A protein that binds along a β-strand faces a double chemical problem. The backbone amides and carbonyls it covers must trade water for well-aligned hydrogen-bond partners, while the side chains projecting from the strand need neighbours of suitable shape and polarity. The site considered here, on a Gnk2-homologous domain-containing protein from Myrtoideae, combines aromatic strand residues with a polar loop and nearby basic side chains. Every statement about binding below is drawn from computed structures, and nothing has been measured.

The target sequence, which may be a single domain of the protein, is: MKSPSRVAIMLMLSPLMFNVAKGATHTGIVYWACNTGSYSSGDPYANSLAYLLEHMVTVTSNHANYNYSTASPYPTAIAYGHVICSQALSYSDCGICMSFVKSQILAICPDSLGAQVKLEDCRTRYKNYSFSG

The starting design is a minibinder of 63 residues: FTGQIKDEDGKPVIVYNNNDEFDDDQEELIIEVDGKPYVLTPDDPDFEKYKKIAKKLYELWKQ

A model of the two together, with the target as the first chain:
């Protein structure tokens, strides 16, 4: 009734309600990290990053092994990303995990030039420079 | 970088680093456990433990 009721947005006592992102996805945080550098409000990088993160949410479950690397499509202020879902996830559950990890990375590392969040079943990473993996 | 990773007991440890590097010989760690910040030096009994945790997080982050 204590901490779970504060975290449980709509419910409180039922153990089943602790699994808001239920099904086969496990969204507990394994680690996160934010770059020291940040971008300002209005920086073109903000638009590149927003595009990149949403694109990766939309397409990752369609890629082999749920493993996808890409970059924003604009000629400047390029954001580079890599995402992966656990291969044990269904197509639908990978999409759910990817949506959740996108929300988490934006909340944990606001305005960061680079960041990484690993949940139990999926991971999103972005940087303002090209990288592998 | 700033980041969080769990220790071997599952307790979240937040690491605060001024830059995006990690010096194996560094003699200061800034961490947060249970919402409380600590500045650790080699004189602290747990310094090497938390330095290994911070290095693990750095290696994951820098990939």
């Amino acid at each position: 009734m204590k901490s779970p009721s504060r975290v449980a947005i709509m419910l409180m006592l039922s153990p089943l309600m602790f699994n808001v992102a239920k099904g086969a996805t496990h969204t507990g945080i394994v680690y996160w990290a934010c770059n020291t550098g940040s971008y300002s409000s209005g920086d073109p990088y903000a638009n590149s990053l927003a595009y990149l993160l949403e694109h990766m949410v939309t397409v990752t479950s369609n890629h082999a092994n749920y493993n996808y690397s890409t970059a924003s499509p604009y000629p400047t202020a390029i954001a580079y990303g890599h995402v992966i879902c656990s291969q044990a996830l269904s197509y639908s559950d990978c999409g759910i995990c990817m949506s959740f990890v996108k929300s988490q990375i934006l909340a944990i590392c606001p305005d960061s030039l680079g960041a990484q969040v690993k949940l139990e079943d999926c991971r999103t990473r972005y940087k303002n420079y090209s990288f592998s993996g | 970088f700033t980041g969080q990773i769990k220790d071997e007991d599952g307790k979240p440890v937040i690491v605060y680093n001024n830059n995006d590097e990690f010096d194996d010989d560094q003699e200061e760690l800034i961490i947060e456990v249970d919402g409380k910040p600590y500045v650790l030096t080699p004189d602290d009994p747990d310094f090497e433990k938390y330095k290994k945790i911070a290095k693990k997080l750095y290696e994951l982050w820098k990939q």

In the starting model, the binder's first strand pairs with the target through backbone hydrogen bonds from Thr2 to target Cys34 and from Gln4 to target Trp32. Binder Ile5, Leu57 and Leu60 gather around target Tyr31, the loop residue Asp20 meets target Thr36, and the binder's C-terminal end reaches target Gln116, Arg125 and Lys127. Each round applies a change, chosen by a script, to the running best.

## Round 1: Gln4→Leu

Gln4→Leu, in the binder's first strand, leaves predicted binding essentially unchanged. Both residues lie against target Trp32 and pair with its backbone. Main-chain bonding does not require the glutamine amide, and leucine offers a similar bulk to the indole ring, which probably explains the tie. The starting design remains the running best.

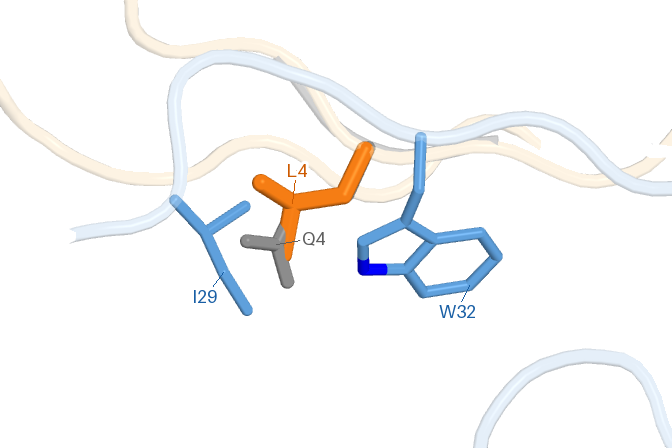
Gln4→Leu beside target Ile29 and Trp32, with the old side chain in gray, the new one in orange and target residues in blue. Only one of the repeated predictions is pictured each time, with dashes for its possible hydrogen bonds; only those that persist from model to model count as bonds in the text.

## Round 2: Trp61→Lys

With Trp61→Lys in the binder's helix, predicted affinity rises. Tryptophan rests on target Ala33 and Asn35 and hydrogen-bonds to the latter. Lysine keeps the Ala33 contact and bonds through its backbone to target Gln116, while binder Leu60 loses its own backbone bond to that residue. A flexible side chain may let the helix end settle more comfortably than a rigid indole does. Lys61 is carried forward.

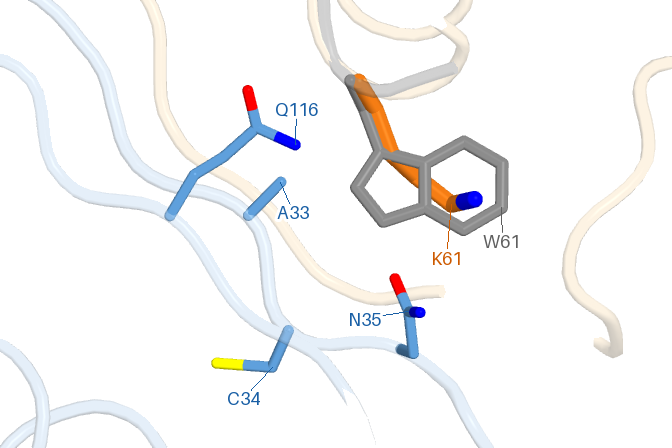
Trp61→Lys with target Ala33, Cys34, Asn35 and Gln116.

## Round 3: Asp20→Asn

The loop change Asp20→Asn scores far below the running best. Asparagine still touches target Asn35 and Thr36 and bonds to the Thr36 backbone, but the hydrogen bond to the threonine side chain disappears. So does a backbone bond from binder Lys62 to target Lys127. A carboxylate is a stronger acceptor than a neutral amide, and plausibly suits the threonine hydroxyl better. Asp20 stays.

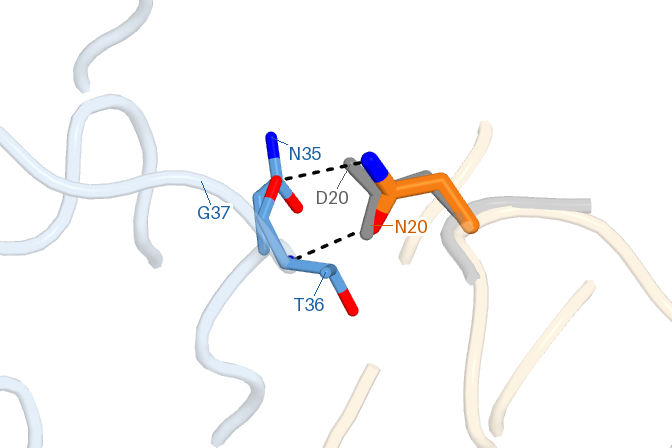
Asp20→Asn next to target Asn35, Thr36 and Gly37.

## Round 4: Phe1→Asn

Phe1→Asn, at the start of the binder's first strand, greatly reduces predicted binding. Phenylalanine makes a backbone hydrogen bond to target Thr36, whereas the variant cannot be placed reliably on the target. Asparagine could in principle make the same bond, so that contact does not explain the loss. The change is discarded.

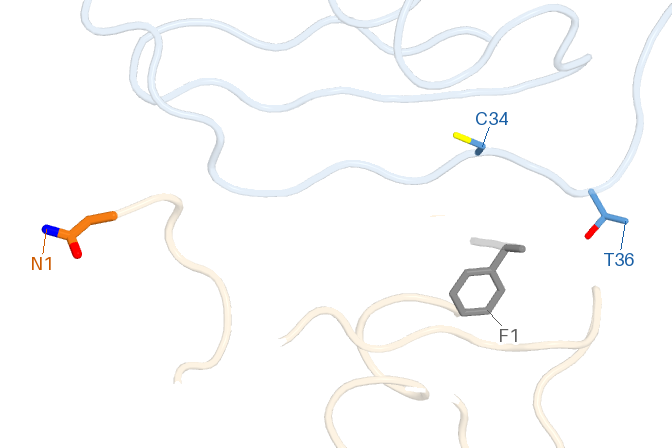
Phe1→Asn near target Cys34 and Thr36, with the variant laid onto the earlier design's pose.

## Round 5: Phe1→Leu

The Phe1→Leu variant ranks far lower than the running best. Its position on the target is uncertain, leaving the backbone bond to target Thr36 in doubt. Hydrophobic character alone is apparently insufficient here. The aromatic ring may help organize the binder's own strand, although the interface contacts cannot establish this. Phe1 is retained.

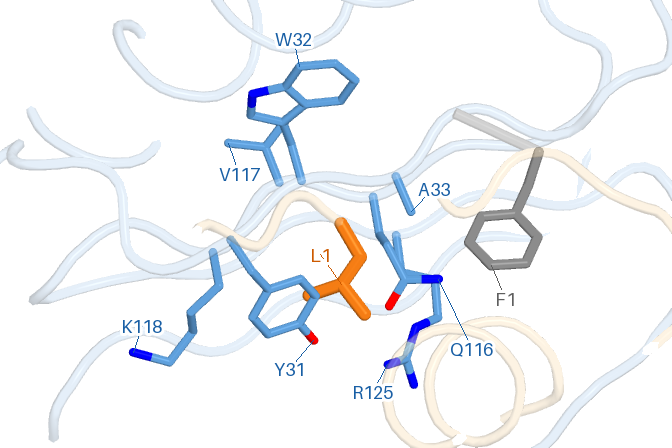
Phe1→Leu superimposed on the earlier pose, with target residues including Tyr31, Trp32, Gln116 and Arg125.

## Round 6: Gln4→Arg

After Gln4→Arg, the modelled interaction gets much weaker. Glutamine pairs with the backbone of target Trp32 and leans on that residue, but the arginine variant yields no trustworthy arrangement. Since leucine is tolerated at this strand position, the difficulty probably lies in arginine's length or charge rather than in the loss of the amide. Gln4 stays.

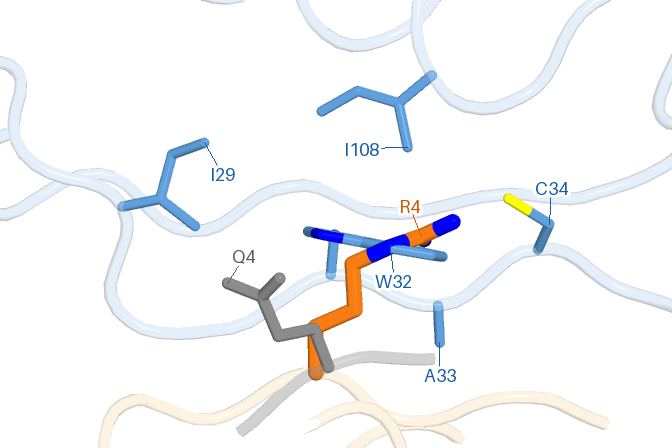
Gln4→Arg laid onto the earlier pose, with target Ile29, Trp32, Ala33, Cys34 and Ile108.

## Round 7: Leu60→Arg

Predicted affinity falls steeply with Leu60→Arg in the helix. Leucine sits against target Tyr31 and, in the running best, bonds through its backbone to target Arg125. The variant has no dependable docking geometry. A charged guanidinium group is likely to be costly in the nonpolar cluster around the tyrosine, particularly with basic target residues nearby. Leu60 is kept.

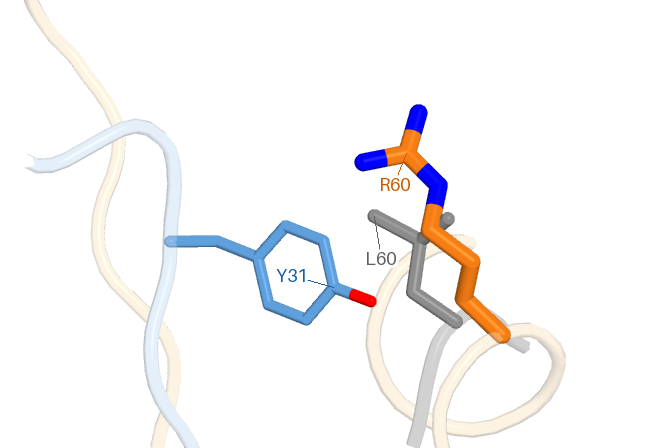
Leu60→Arg beside target Tyr31, with the variant placed in the earlier design's pose.

## Round 8: Thr2→Ile

Thr2→Ile, in the pairing strand, scores far below the running best and is set aside. Isoleucine preserves both the contact with target Trp32 and the backbone pairing with target Cys34, so the contacts offer no direct explanation. It does replace a hydroxyl with a larger, nonpolar ethyl group, which may fit poorly so close to the paired backbones.

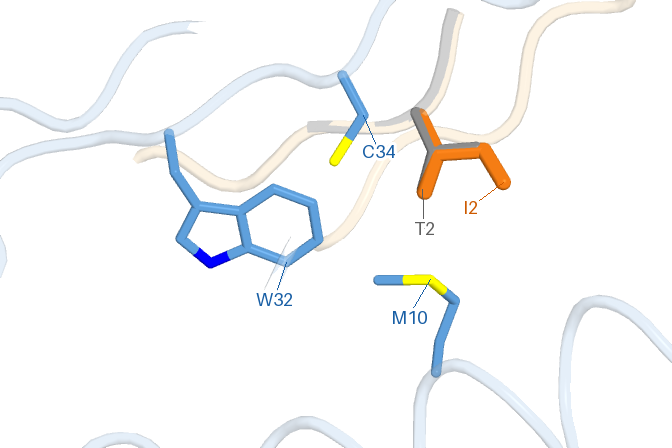
Thr2→Ile with target Met10, Trp32 and Cys34, the old binder laid onto the new pose.

## Round 9: Asn19→Asp

Predicted binding is improved by Asn19→Asp. This binder loop residue only grazes target Thr36, before and after, so no new contact accounts for the gain. The added negative charge might favor a useful loop conformation beside binder Asp20, or act through longer-range electrostatics. The running best now carries both Asp19 and Lys61.

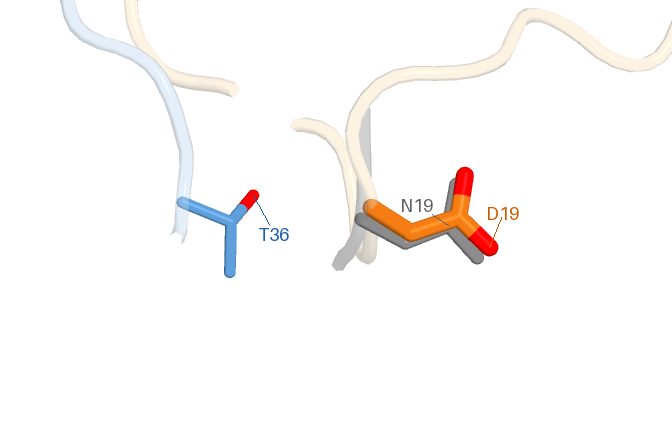
Asn19→Asp near target Thr36.

## Round 10: Glu8→Asp

Glu8→Asp ranks lower than the new running best and is dropped. Neither residue makes lasting contact with the target from this loop, and the charge is the same. Shortening the side chain by a methylene group may disturb the binder's own conformation, but the interface gives no explanation.

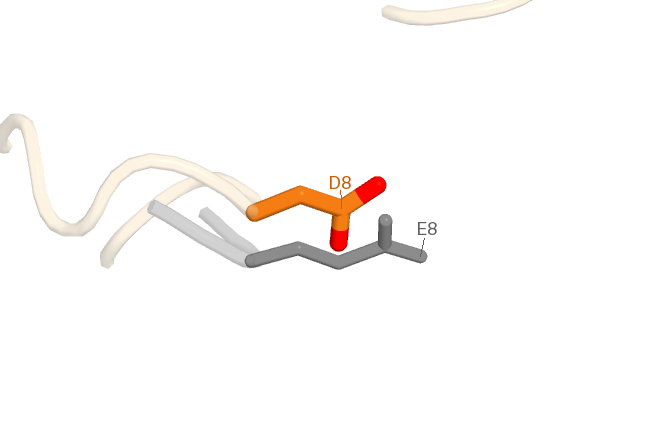
Glu8→Asp, with no target residue close enough to be drawn.

## Round 11: Asp20→Asn

When Asp20→Asn is made with Asp19 in place, predicted affinity falls. Asparagine again keeps the contacts with target Asn35 and Thr36 and the bond to the Thr36 backbone, while losing the bond to its hydroxyl. The penalty is smaller than in round 3, but its recurrence supports a specific role for this carboxylate that a neighbouring charge cannot fill. Asp20 is retained.

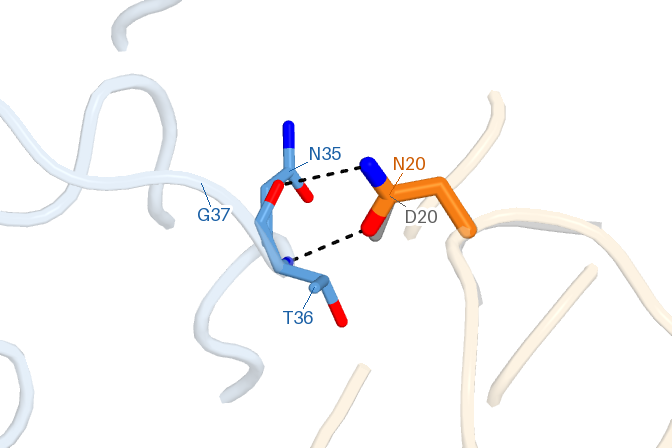
Asp20→Asn shown with target Asn35, Thr36 and Gly37.

## Round 12: Thr2→Val

The modelled interaction gets weaker with Thr2→Val. Valine lies against target Trp32 and pairs with target Cys34 just as threonine does. Because the side chains are nearly identical in shape, with a methyl standing in for the hydroxyl, the result suggests that the hydroxyl contributes something the contacts do not reveal. Thr2 stays.

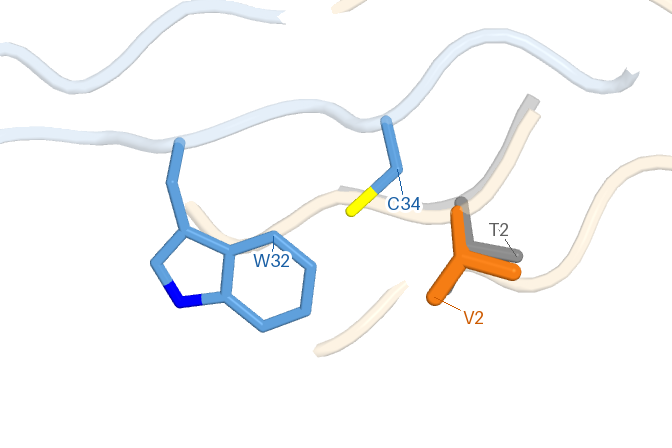
Thr2→Val alongside target Trp32 and Cys34.

## Round 13: Thr2→Ser

Thr2→Ser sharply reduces predicted binding and is not adopted. Serine keeps a hydroxyl and the backbone pairing with target Cys34, but no longer rests against target Trp32. Threonine's methyl group probably supplies that contact, and its β-branching also favors an extended strand. The hydroxyl alone appears insufficient.

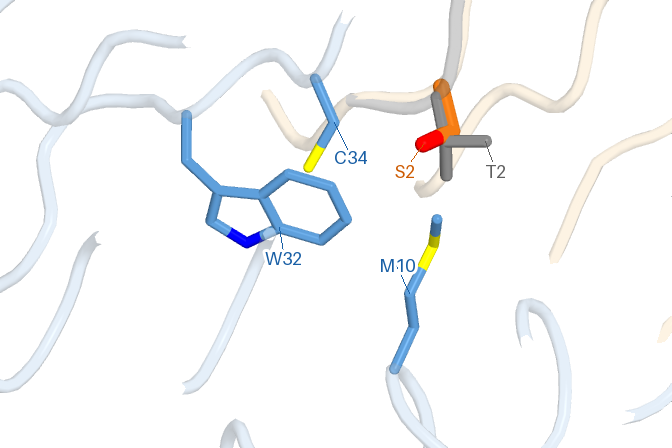
Thr2→Ser with target Met10, Trp32 and Cys34, the old binder superimposed on the new pose.

## Round 14: Gln63→Val

At the binder's C-terminus, Gln63→Val scores below the running best. Glutamine bonds through its backbone to target Lys127, whereas valine merely brushes target Arg125, Lys127, Ser132 and Gly133. The backbone bond from binder Leu60 to target Arg125 is also lost. A branched nonpolar residue may shift the chain end away from these basic partners. Gln63 is kept.

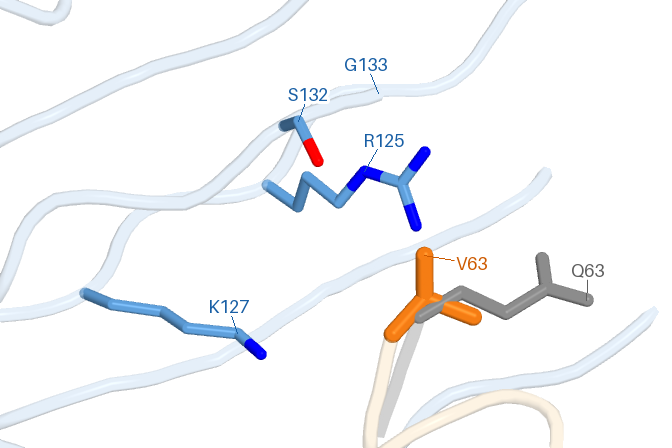
Gln63→Val among target Arg125, Lys127, Ser132 and Gly133.

## Round 15: Thr2→Leu

A large fall in predicted affinity follows Thr2→Leu. Where threonine engages target Trp32 and Cys34, the variant finds no convincing placement at all. Leucine is larger and lacks both the hydroxyl and the β-branch, and any of these differences could unsettle the strand pairing. The running best stands.

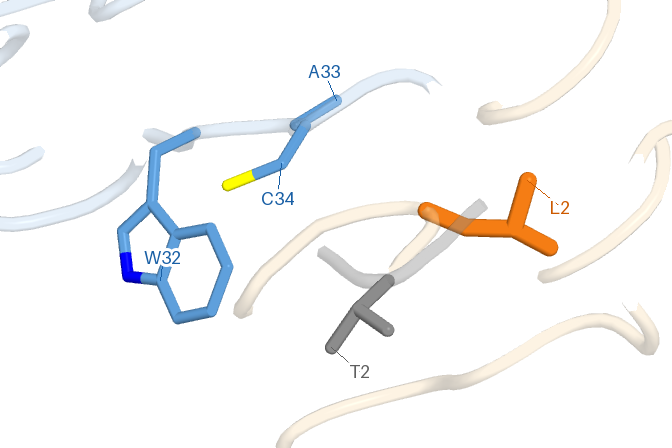
Thr2→Leu laid onto the earlier pose, beside target Trp32, Ala33 and Cys34.

## Round 16: Gln63→Tyr

The design carrying Gln63→Tyr ranks lower and is discarded. The terminal residue's backbone hydrogen bond moves from target Lys127 to target Arg125. Both valine and tyrosine thus give up this position's bond to Lys127, which suggests that glutamine helps the chain end adopt a favorable orientation.

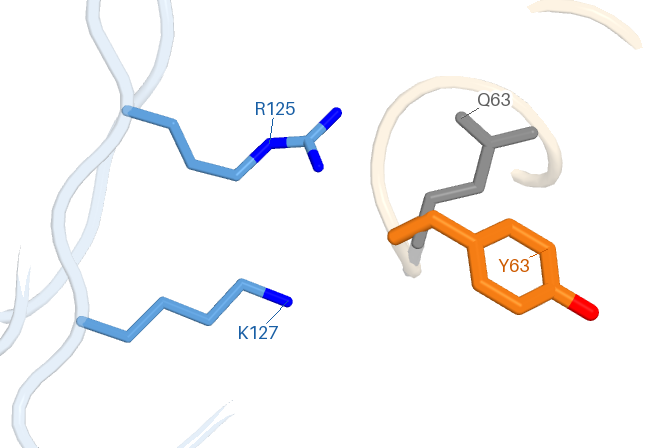
Gln63→Tyr with target Arg125 and Lys127.

## Round 17: Thr2→Ile

Thr2→Ile, now made in the design containing Asp19, leaves the modelled interaction much weaker. The contact with target Trp32 and the pairing with target Cys34 survive, as in round 8, and again fail to explain the penalty. Its appearance in both backgrounds points to the side chain itself. Threonine is retained.

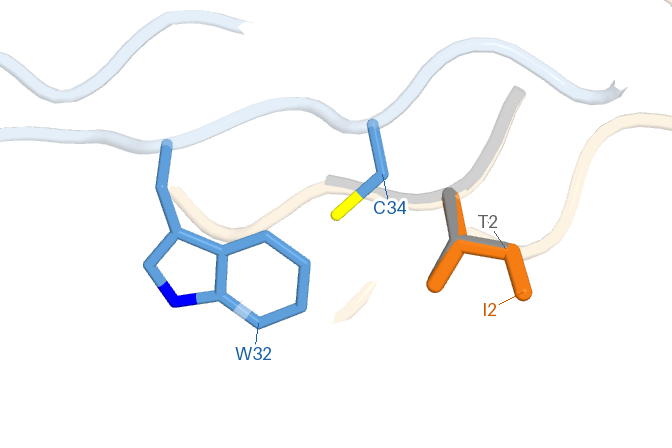
Thr2→Ile next to target Trp32 and Cys34.

## Round 18: Thr2→Trp

With Thr2→Trp, predicted binding is greatly reduced. The backbone still pairs with target Cys34, but the side chain now lies against that cysteine instead of target Trp32. The backbone bond of binder Leu60 also switches from target Arg125 to target Gln116, suggesting that the bulky indole displaces more than its immediate surroundings. The change is rejected.

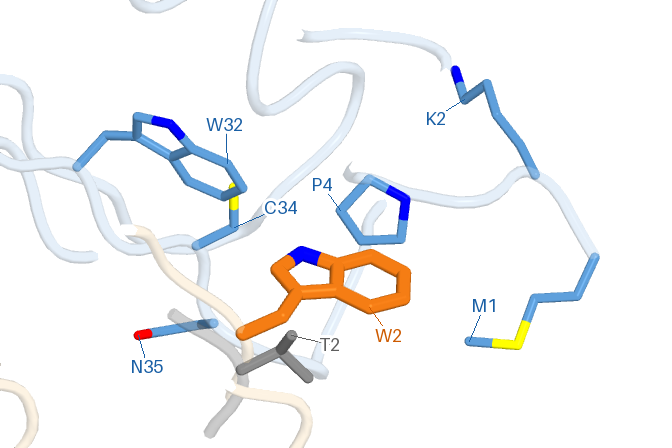
Thr2→Trp with target residues including Trp32, Cys34 and Asn35.

## The resulting design and the preferences of the site

The overall best design carries Trp61→Lys and Asn19→Asp, ranks far higher than the starting design, and has a confidently predicted interface. Its sequence is: FTGQIKDEDGKPVIVYNNDDEFDDDQEELIIEVDGKPYVLTPDDPDFEKYKKIAKKLYELKKQ

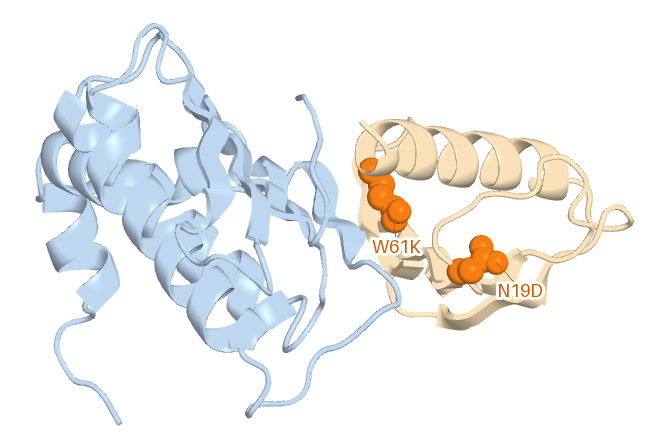
The whole final complex, with the target in pale blue, the binder in pale orange and the side chains from Asn19→Asp and Trp61→Lys as orange spheres.

The predictions favor a binder whose first strand pairs with target Trp32 and Cys34, and they are selective about side chains even where the hydrogen bonds belong to the backbone. Binder position 2 prefers threonine to every alternative tried, probably because it combines small size, β-branching and a hydroxyl. Position 1 favors phenylalanine over asparagine or leucine, for reasons the contacts leave open. Position 4 accepts glutamine or leucine, both neutral and of moderate size, but not arginine.

Around target Tyr31, the models place the aliphatic binder residues Ile5, Leu57 and Leu60. Only the last is tested, and arginine there is strongly disfavored. At target Thr36, the predictions favor an aspartate at binder position 20, bonded to both backbone and hydroxyl, with another aspartate beside it at position 19. The neutral amide ranks lower at either position.

At the end of the binder's helix, lysine is preferred to tryptophan at position 61, and the backbone of residues 60 to 63 engages target Gln116, Arg125 and Lys127. Predicted binding is best served by keeping glutamine at position 63, avoiding valine or tyrosine there, and leaving binder Glu8 unshortened despite its lack of steady contact with the target.